# Reshaping a minibinder's interface with a VapC family toxin

The binder covered a mostly helical surface of a type II toxin-antitoxin system VapC family toxin from a Chloroflexota bacterium. Methionines and a tryptophan formed one part of this surface, aliphatic side chains and phenylalanines continued it, and arginines and acidic residues offered polar partners. All structures and effects on binding described here came from a structure prediction model, so they are plausible estimates rather than measurements.

Target sequence: MVTWLVPGNRSYEMMRAWEAFESGEDHFMGPPLLYIETVSVIRRLAYRGLLTDEEARGIVKDFVALDIPTPVPHGLYELAYELAERYRVSKTYDACYVALARIYSCELLTMDQPLHAIAARDYPLIRLMSQ

Starting binder sequence: MKFMEGLSKEARELALEFLEEDPEGSIYERIPRARALGVALDRIKEEKGPLSEEEIKEIAEEIKKRIIEAVND

A model of the two together, with the target as the first chain:
Amino acid sequence: MVTWLVPGNRSYEMMRAWEAFESGEDHFMGPPLLYIETVSVIRRLAYRGLLTDEEARGIVKDFVALDIPTPVPHGLYELAYELAERYRVSKTYDACYVALARIYSCELLTMDQPLHAIAARDYPLIRLMSQ
Amino acid sequence: MKFMEGLSKEARELALEFLEEDPEGSIYERIPRARALGVALDRIKEEKGPLSEEEIKEIAEEIKKRIIEAVND
Repeated sequence: MVTWLVPGNRSYEMMRAWEAFESGEDHFMGPPLLYIETVSVIRRLAYRGLLTDEEARGIVKDFVALDIPTPVPHGLYELAYELAERYRVSKTYDACYVALARIYSCELLTMDQPLHAIAARDYPLIRLMSQ
Repeated sequence: MKFMEGLSKEARELALEFLEEDPEGSIYERIPRARALGVALDRIKEEKGPLSEEEIKEIAEEIKKRIIEAVND
């Protein structure tokens, strides 16, 4: 999905956003896909032998314990499909994040420049983090 | 950053550096990957015994490469 790294101060904004979340200053949410994607990344590291099974399980446990809300409002998946059609993409994964943000009228913070370019045309609350 | 509190100081610093360098993924993926770097680095440091600063940086770079390769599976 993300095709290119865009250098700059992107990671500083990301760290600031995460710290604001940890302090309670800001709130995060995402679709259920959030946990599936993150847990899968950790599993791949263990599968490839980079982490021991015990290490990977600990990271998963601590990440899940963050309790980031993953609401499923009415019509979420139908809107994600519609957005994927509109964006002319083959997968609904990014579209699901956009759909959730649209239903709640909240900001969507992304580092994905192609996604931002497409979605910003009709959803002005998508923000491209630091370039 | 609370999510990094279990890491040694050296591992935490290198994990945060990797957070700046990581080419892909949302914040939800990048933060756990950065912690994974630090966790693996601390284990290797314990296994190998005393290492120079340069040796630690070399090991960290290899771990970063492996994480990025795994993401692209």

The 73-residue binder made most of its contacts through helix 2, with additions from its terminal loops and helices 1 and 3. Each step made one change to the incumbent, meaning the best design up to that point, and was compared with it.

## The chain ends and helix 3

Step 1, D73L, left predicted binding about the same. At the binder's C-terminus, Asp73 had rested against the target's Arg48 and formed a salt bridge with it. Leucine kept the contact but could not pair charges, which suggested that this bridge contributed little. The starting design remained the incumbent.

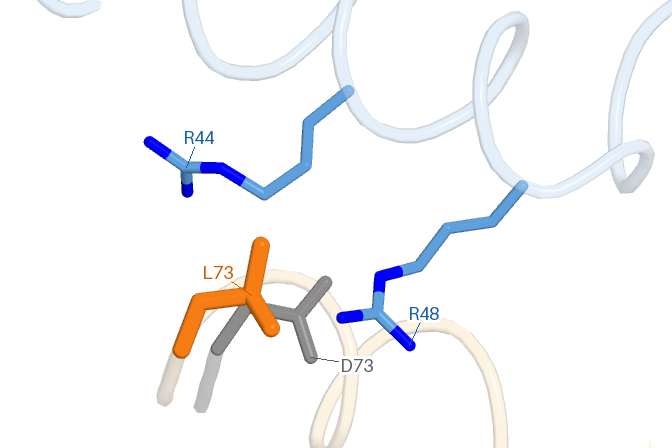
D73L is shown with the old side chain in gray, the new one in orange, and target Arg44 and Arg48 in blue. Here and below, any dashes link polar atoms that lie close in one sampled model; the text counts only contacts that most of the models share.

Step 2, M4F, outperformed the starting design in silico. Neither methionine nor phenylalanine at this N-terminal loop position touched the target consistently. Elsewhere, binder Ala70 came against target Arg48, binder Tyr28 lost its hydrogen bond to the backbone of target Met29, and binder Ile63 and Ile67 left target Leu50. These shifts did not explain the gain, though the ring may have improved packing within the binder. M4F was carried forward.

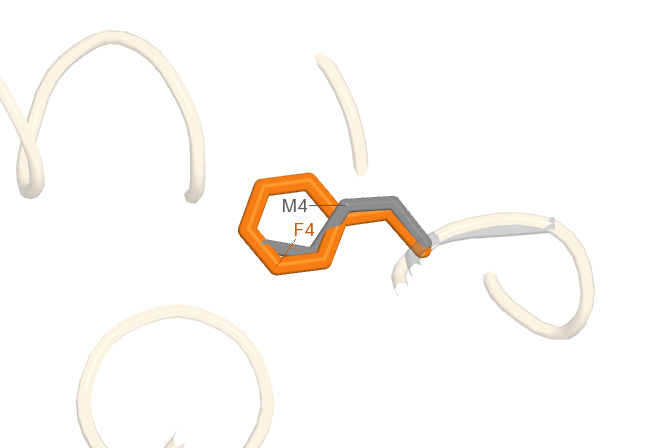
M4F is shown with no target residue close enough to be drawn.

Step 3 made R66H in helix 3, and the variant was predicted to bind more weakly. Binder Arg66 had lain against target Leu50 and hydrogen bonded to the backbone of target Arg48. The shorter histidine kept only the Leu50 contact. Farther away, binder Tyr28 lost its hold on target Thr38 and Phe63, and binder Leu19 left target Met15, although binder Glu20 gained polar contacts with target Arg10 and Ser11. Either the reduced reach or the distant losses could have been responsible, and the arginine stayed.

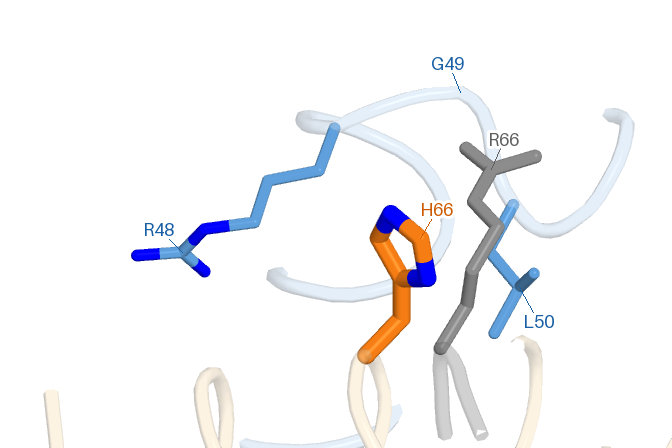
R66H appears beside target Arg48, Gly49 and Leu50.

## The middle of helix 2

In step 4, P32L gave a design predicted to bind more tightly. Binder Pro32 had sat against target Thr38, Ile42 and Phe63, and leucine met the same residues. Its larger side chain plausibly filled this mostly nonpolar patch better. Replacing proline also restores a backbone NH, which may have steadied the helix.

The neighbors adjusted too. Binder Tyr28 traded its backbone hydrogen bond with target Thr38 for a packing contact, binder Arg30 gained a hydrogen bond to target Gln131, and binder Val39 reached target Ile59, while binder Arg33 left target Val41. The design carrying M4F+P32L became the incumbent.

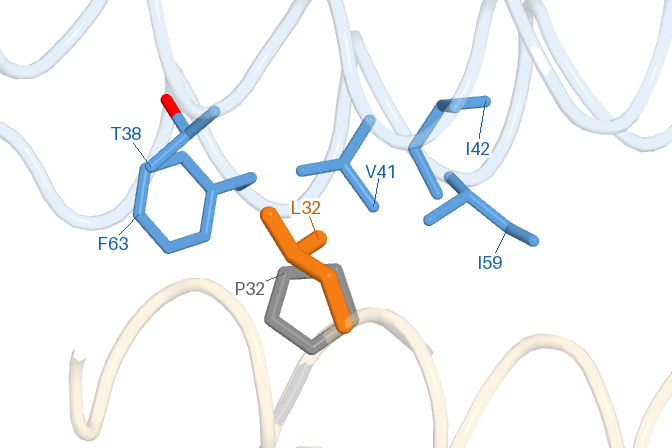
P32L is drawn among target Thr38, Val41, Ile42, Ile59 and Phe63.

## Around the target's Met15 and Trp18

Step 5, E20H, performed on a par with the incumbent in silico. In binder helix 1, Glu20 had touched target Met15 and used its backbone to hydrogen bond with target Gln131. Histidine did both as well. Neither interaction called for a negative charge, which probably explained the tolerance. The change was not kept.

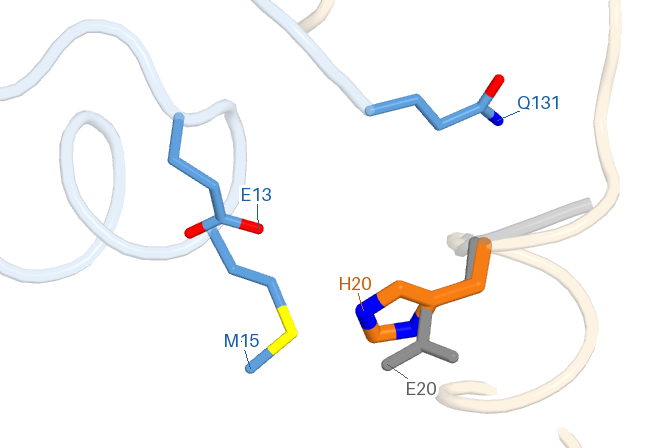
E20H is shown near target Glu13, Met15 and Gln131.

With I27F in step 6, predicted binding was essentially unchanged. Binder Ile27, early in helix 2, had nestled among target Met1, Met14, Trp18 and Met129. Phenylalanine exchanged Met129 for Met15 and retained the others. Methionine side chains are flexible, so this patch could presumably accommodate either hydrophobic shape without rewarding the extra bulk. Isoleucine stayed.

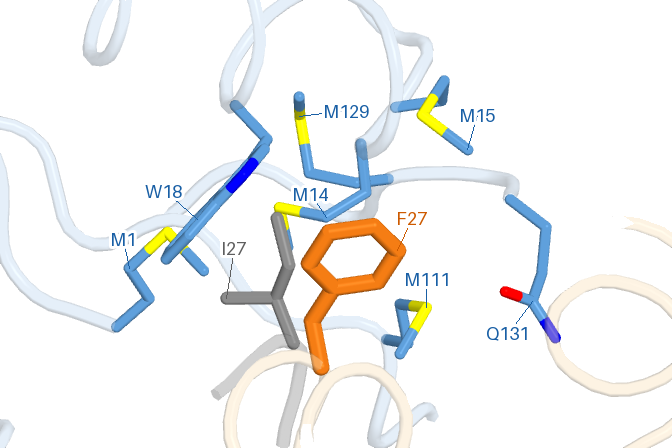
I27F is drawn with nearby target residues, including Met1, Met14, Met15, Trp18 and Met129.

Step 7, M1Q, underperformed in silico. The binder's own Met1 had lain against target Met15 and Trp18. Glutamine gave up both contacts and made a backbone hydrogen bond to target Glu22 instead. The two side chains are similar in length, so the loss likely came from chemistry: a polar amide is a poor substitute for a greasy thioether on a nonpolar surface. The methionine was retained.

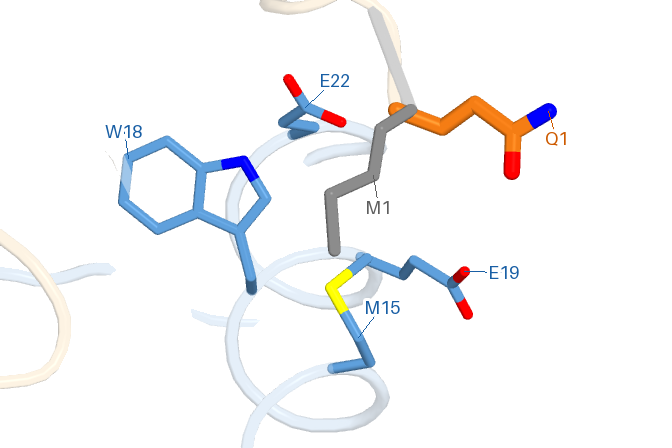
M1Q appears with target Met15, Trp18, Glu19 and Glu22.

## Helix 2 and the residues leading into it

Step 8 introduced A36L, which was predicted to bind far more weakly. In helix 2, binder Ala36 had touched target Leu51, whereas leucine met target Leu45 and Ile59. The effects spread to helix 1, where binder Leu19 and Glu20 lost their backbone hydrogen bonds to target Gln131, and Glu20 moved from target Met15 to Ser11. A reasonable reading was that leucine did not fit the space available and pushed the binder out of position. The change was discarded.

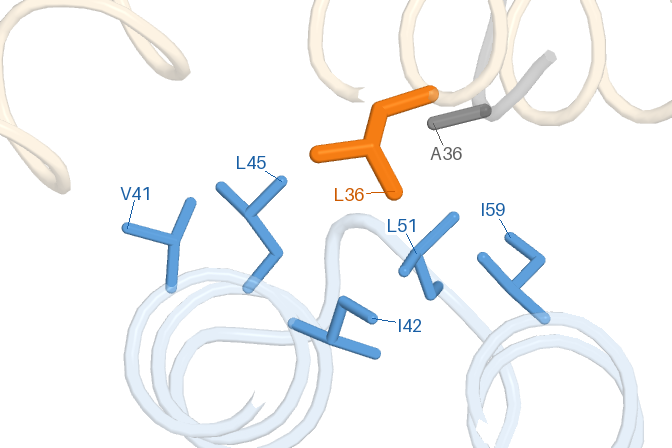
A36L is shown among target Val41, Ile42, Leu45, Leu51 and Ile59.

E29A, in step 9, made no appreciable difference to computed binding. Binder Glu29 in helix 2 had leaned on target Val41, and alanine only grazed it. Removing both the charge and most of the side chain at so little cost implied that this position supplied little of the grip. The incumbent stood.

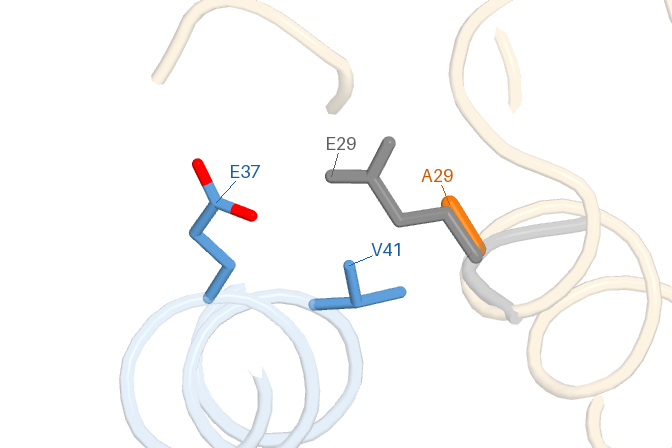
E29A is drawn beside target Glu37 and Val41.

In step 10, D22H underperformed the incumbent in silico. Binder Asp22, in the loop between helices 1 and 2, had made a backbone hydrogen bond to target Gln131, while histidine had no lasting contact with the target. Binder Leu19 and Arg30 also lost their hydrogen bonds to Gln131, and binder Val39 left target Ile59. New contacts from binder Ile27 to target Phe28 and binder Asp73 to target Arg48 evidently did not compensate. Aspartate often stabilizes turns, so it may have held the loop in a shape that presented its backbone to the target. It was left in place.

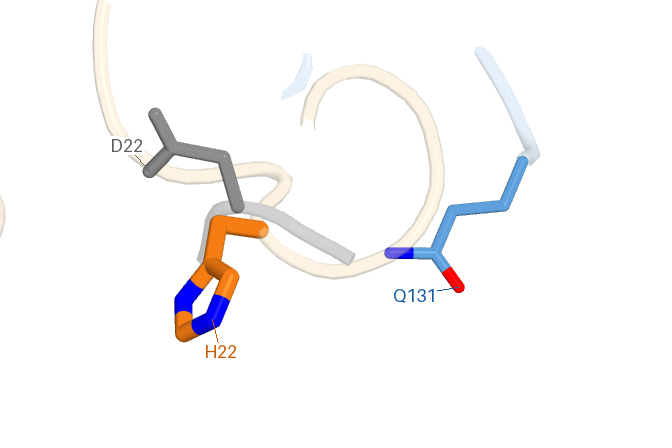
D22H is shown with target Gln131.

Step 11 tried E29F, and the prediction was for weaker binding. Where binder Glu29 had touched only target Val41, phenylalanine also reached target Glu37 and Thr38. Meanwhile, binder Leu19 and Arg30 lost their hydrogen bonds to target Gln131, and binder Glu69 lost its backbone bond to target Arg48. Since alanine had been tolerated, the missing charge was an unlikely cause. More probably, the ring crowded the interface or shielded the target's Glu37 from water. The change was dropped.

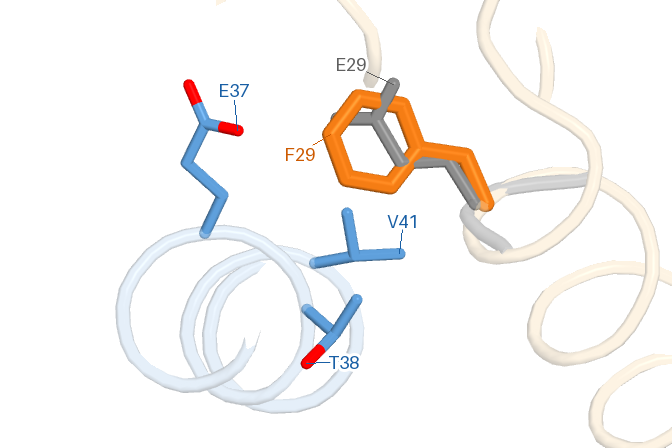
E29F appears next to target Glu37, Thr38 and Val41.

Step 12, E20K, roughly matched the incumbent in silico. Lysine preserved the contact with target Met15 and the backbone hydrogen bond to target Gln131 despite reversing the charge. With glutamate, histidine and lysine behaving alike, binder position 20 seemed largely indifferent to charge. Glutamate remained.

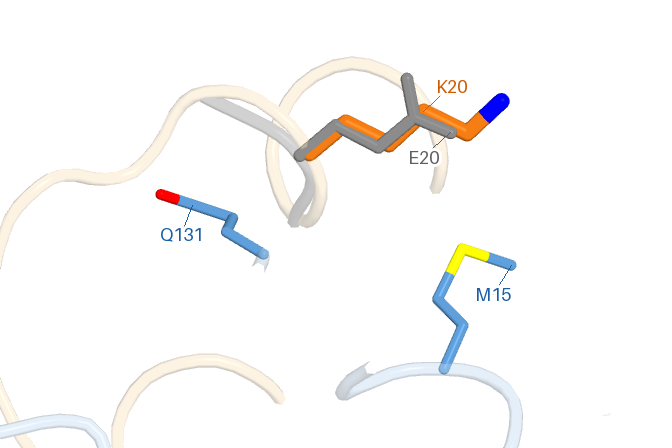
E20K is drawn with target Met15 and Gln131.

The D22Y variant of step 13 was predicted to bind more weakly. Like histidine, tyrosine lost the backbone hydrogen bond to target Gln131 and found no stable partner. Binder Leu19 also let go of Gln131, binder Glu20 left target Met15, and binder Glu69 lost its bond to target Arg48, though binder Asp73 settled against that arginine. Two different rings had now fared similarly, supporting the idea that the small, acidic aspartate helped shape this loop. The incumbent was unchanged.

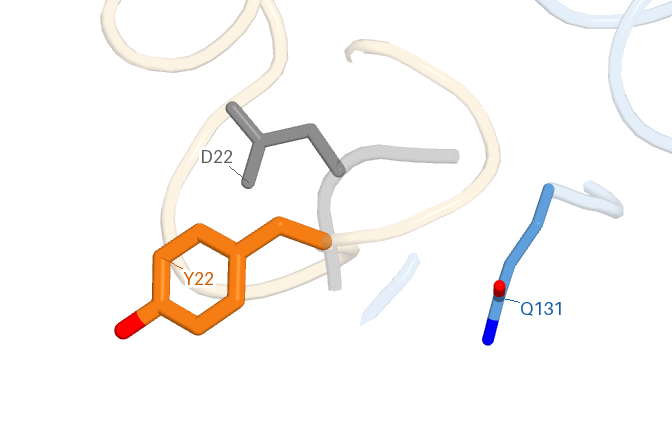
D22Y appears alongside target Gln131.

In step 14, E29Q was neutral for predicted binding. Glutamine rested on target Val41 just as glutamate had, offering nearly the same shape without the charge. Together with the alanine and phenylalanine results, this suggested that binder position 29 accepted small or flexible side chains more readily than a rigid ring. The change was not adopted.

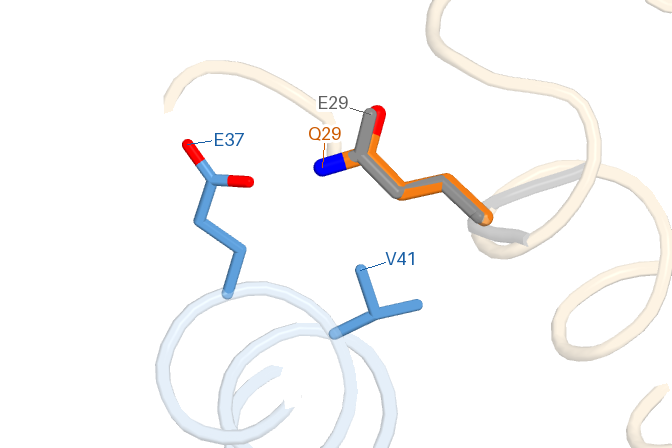
E29Q is shown near target Glu37 and Val41.

## Where helix 2 meets the target from Leu45 to Asp62

Step 15, R35K, came out level with the incumbent in silico. Binder Arg35 had lain against target Ile59 and Asp62 and formed a salt bridge with the latter. Lysine no longer packed against Asp62 but kept the bridge and the Ile59 contact. A positive charge on a long aliphatic stem appeared to be sufficient here. Arginine stayed.

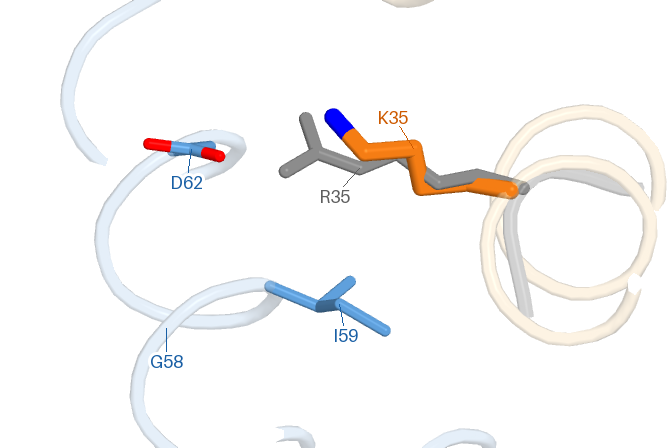
R35K is drawn beside target Gly58, Ile59 and Asp62.

A36F, in step 16, underperformed by a wide margin in silico. Alanine had touched only target Leu51, while phenylalanine also contacted target Val41, Ile42, Leu45 and Ile59. Yet binder Leu19, Glu20 and Asp22 all lost their backbone hydrogen bonds to target Gln131. As with leucine, binder Glu20 came against target Ser11 and binder Ile27 against target Phe28. The repeated pattern suggested that a large side chain here acted as a wedge, adding local contacts at the expense of the overall fit. Alanine was kept.

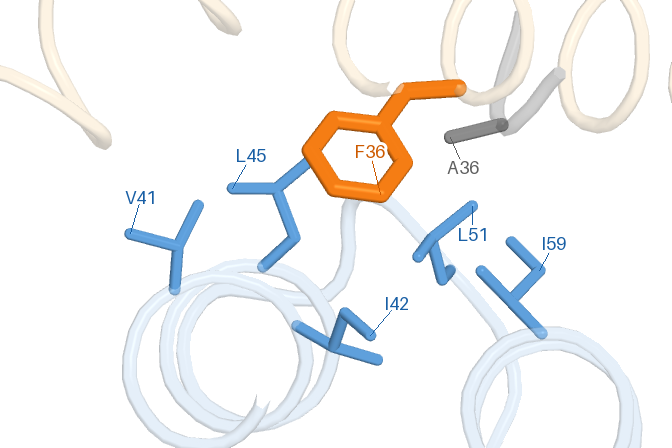
A36F appears among target Val41, Ile42, Leu45, Leu51 and Ile59.

Step 17 made R43H, and modelled binding stayed about the same. Binder Arg43 had hydrogen bonded to the backbone of target Leu50, touched target Thr52 and Glu55, and formed a salt bridge with Glu55. Histidine engaged only Glu55, through packing and a hydrogen bond, while binder Ser26 gained a contact with target Val2. The hydrogen bond may have been an adequate substitute for the ion pair. The change was not carried forward.

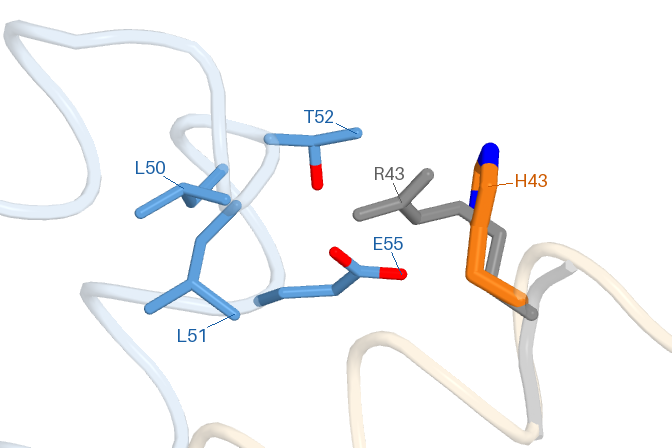
R43H is shown with target Leu50, Leu51, Thr52 and Glu55.

## The interface as a whole

The best design overall carried M4F+P32L. It was predicted to bind far more tightly than the starting design, and its interface was modelled with confidence.

Final binder sequence: MKFFEGLSKEARELALEFLEEDPEGSIYERILRARALGVALDRIKEEKGPLSEEEIKEIAEEIKKRIIEAVND

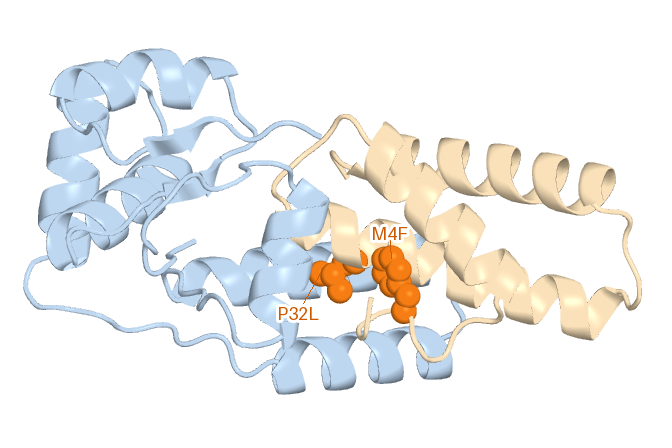
The whole final complex is shown with the target in pale blue, the binder in pale orange, and the side chains changed by M4F+P32L as orange spheres.

Against this target, the predictions favored a hydrophobic face on binder helix 2 with closely matched side chain sizes. Leucine at binder position 32 suited target Thr38, Ile42 and Phe63, and either isoleucine or phenylalanine at 27 suited the methionines around target Trp18. Binder Tyr28 made broad contacts, although it was never varied. In the binder's N-terminal loop, they favored a nonpolar methionine at position 1 and phenylalanine at 4, the latter without any consistent target contact.

Around that core, the predictions favored keeping binder Asp22 near target Gln131 and binder Arg66 near target Leu50. Arginine or lysine served at binder position 35, opposite target Asp62, while binder positions 20, 29, 43 and 73 tolerated losing their original charge. The changes they disfavored were glutamine at position 1, histidine at 66, aromatic rings at 22 or 29, and above all bulk at 36, where alanine did far better than either larger residue.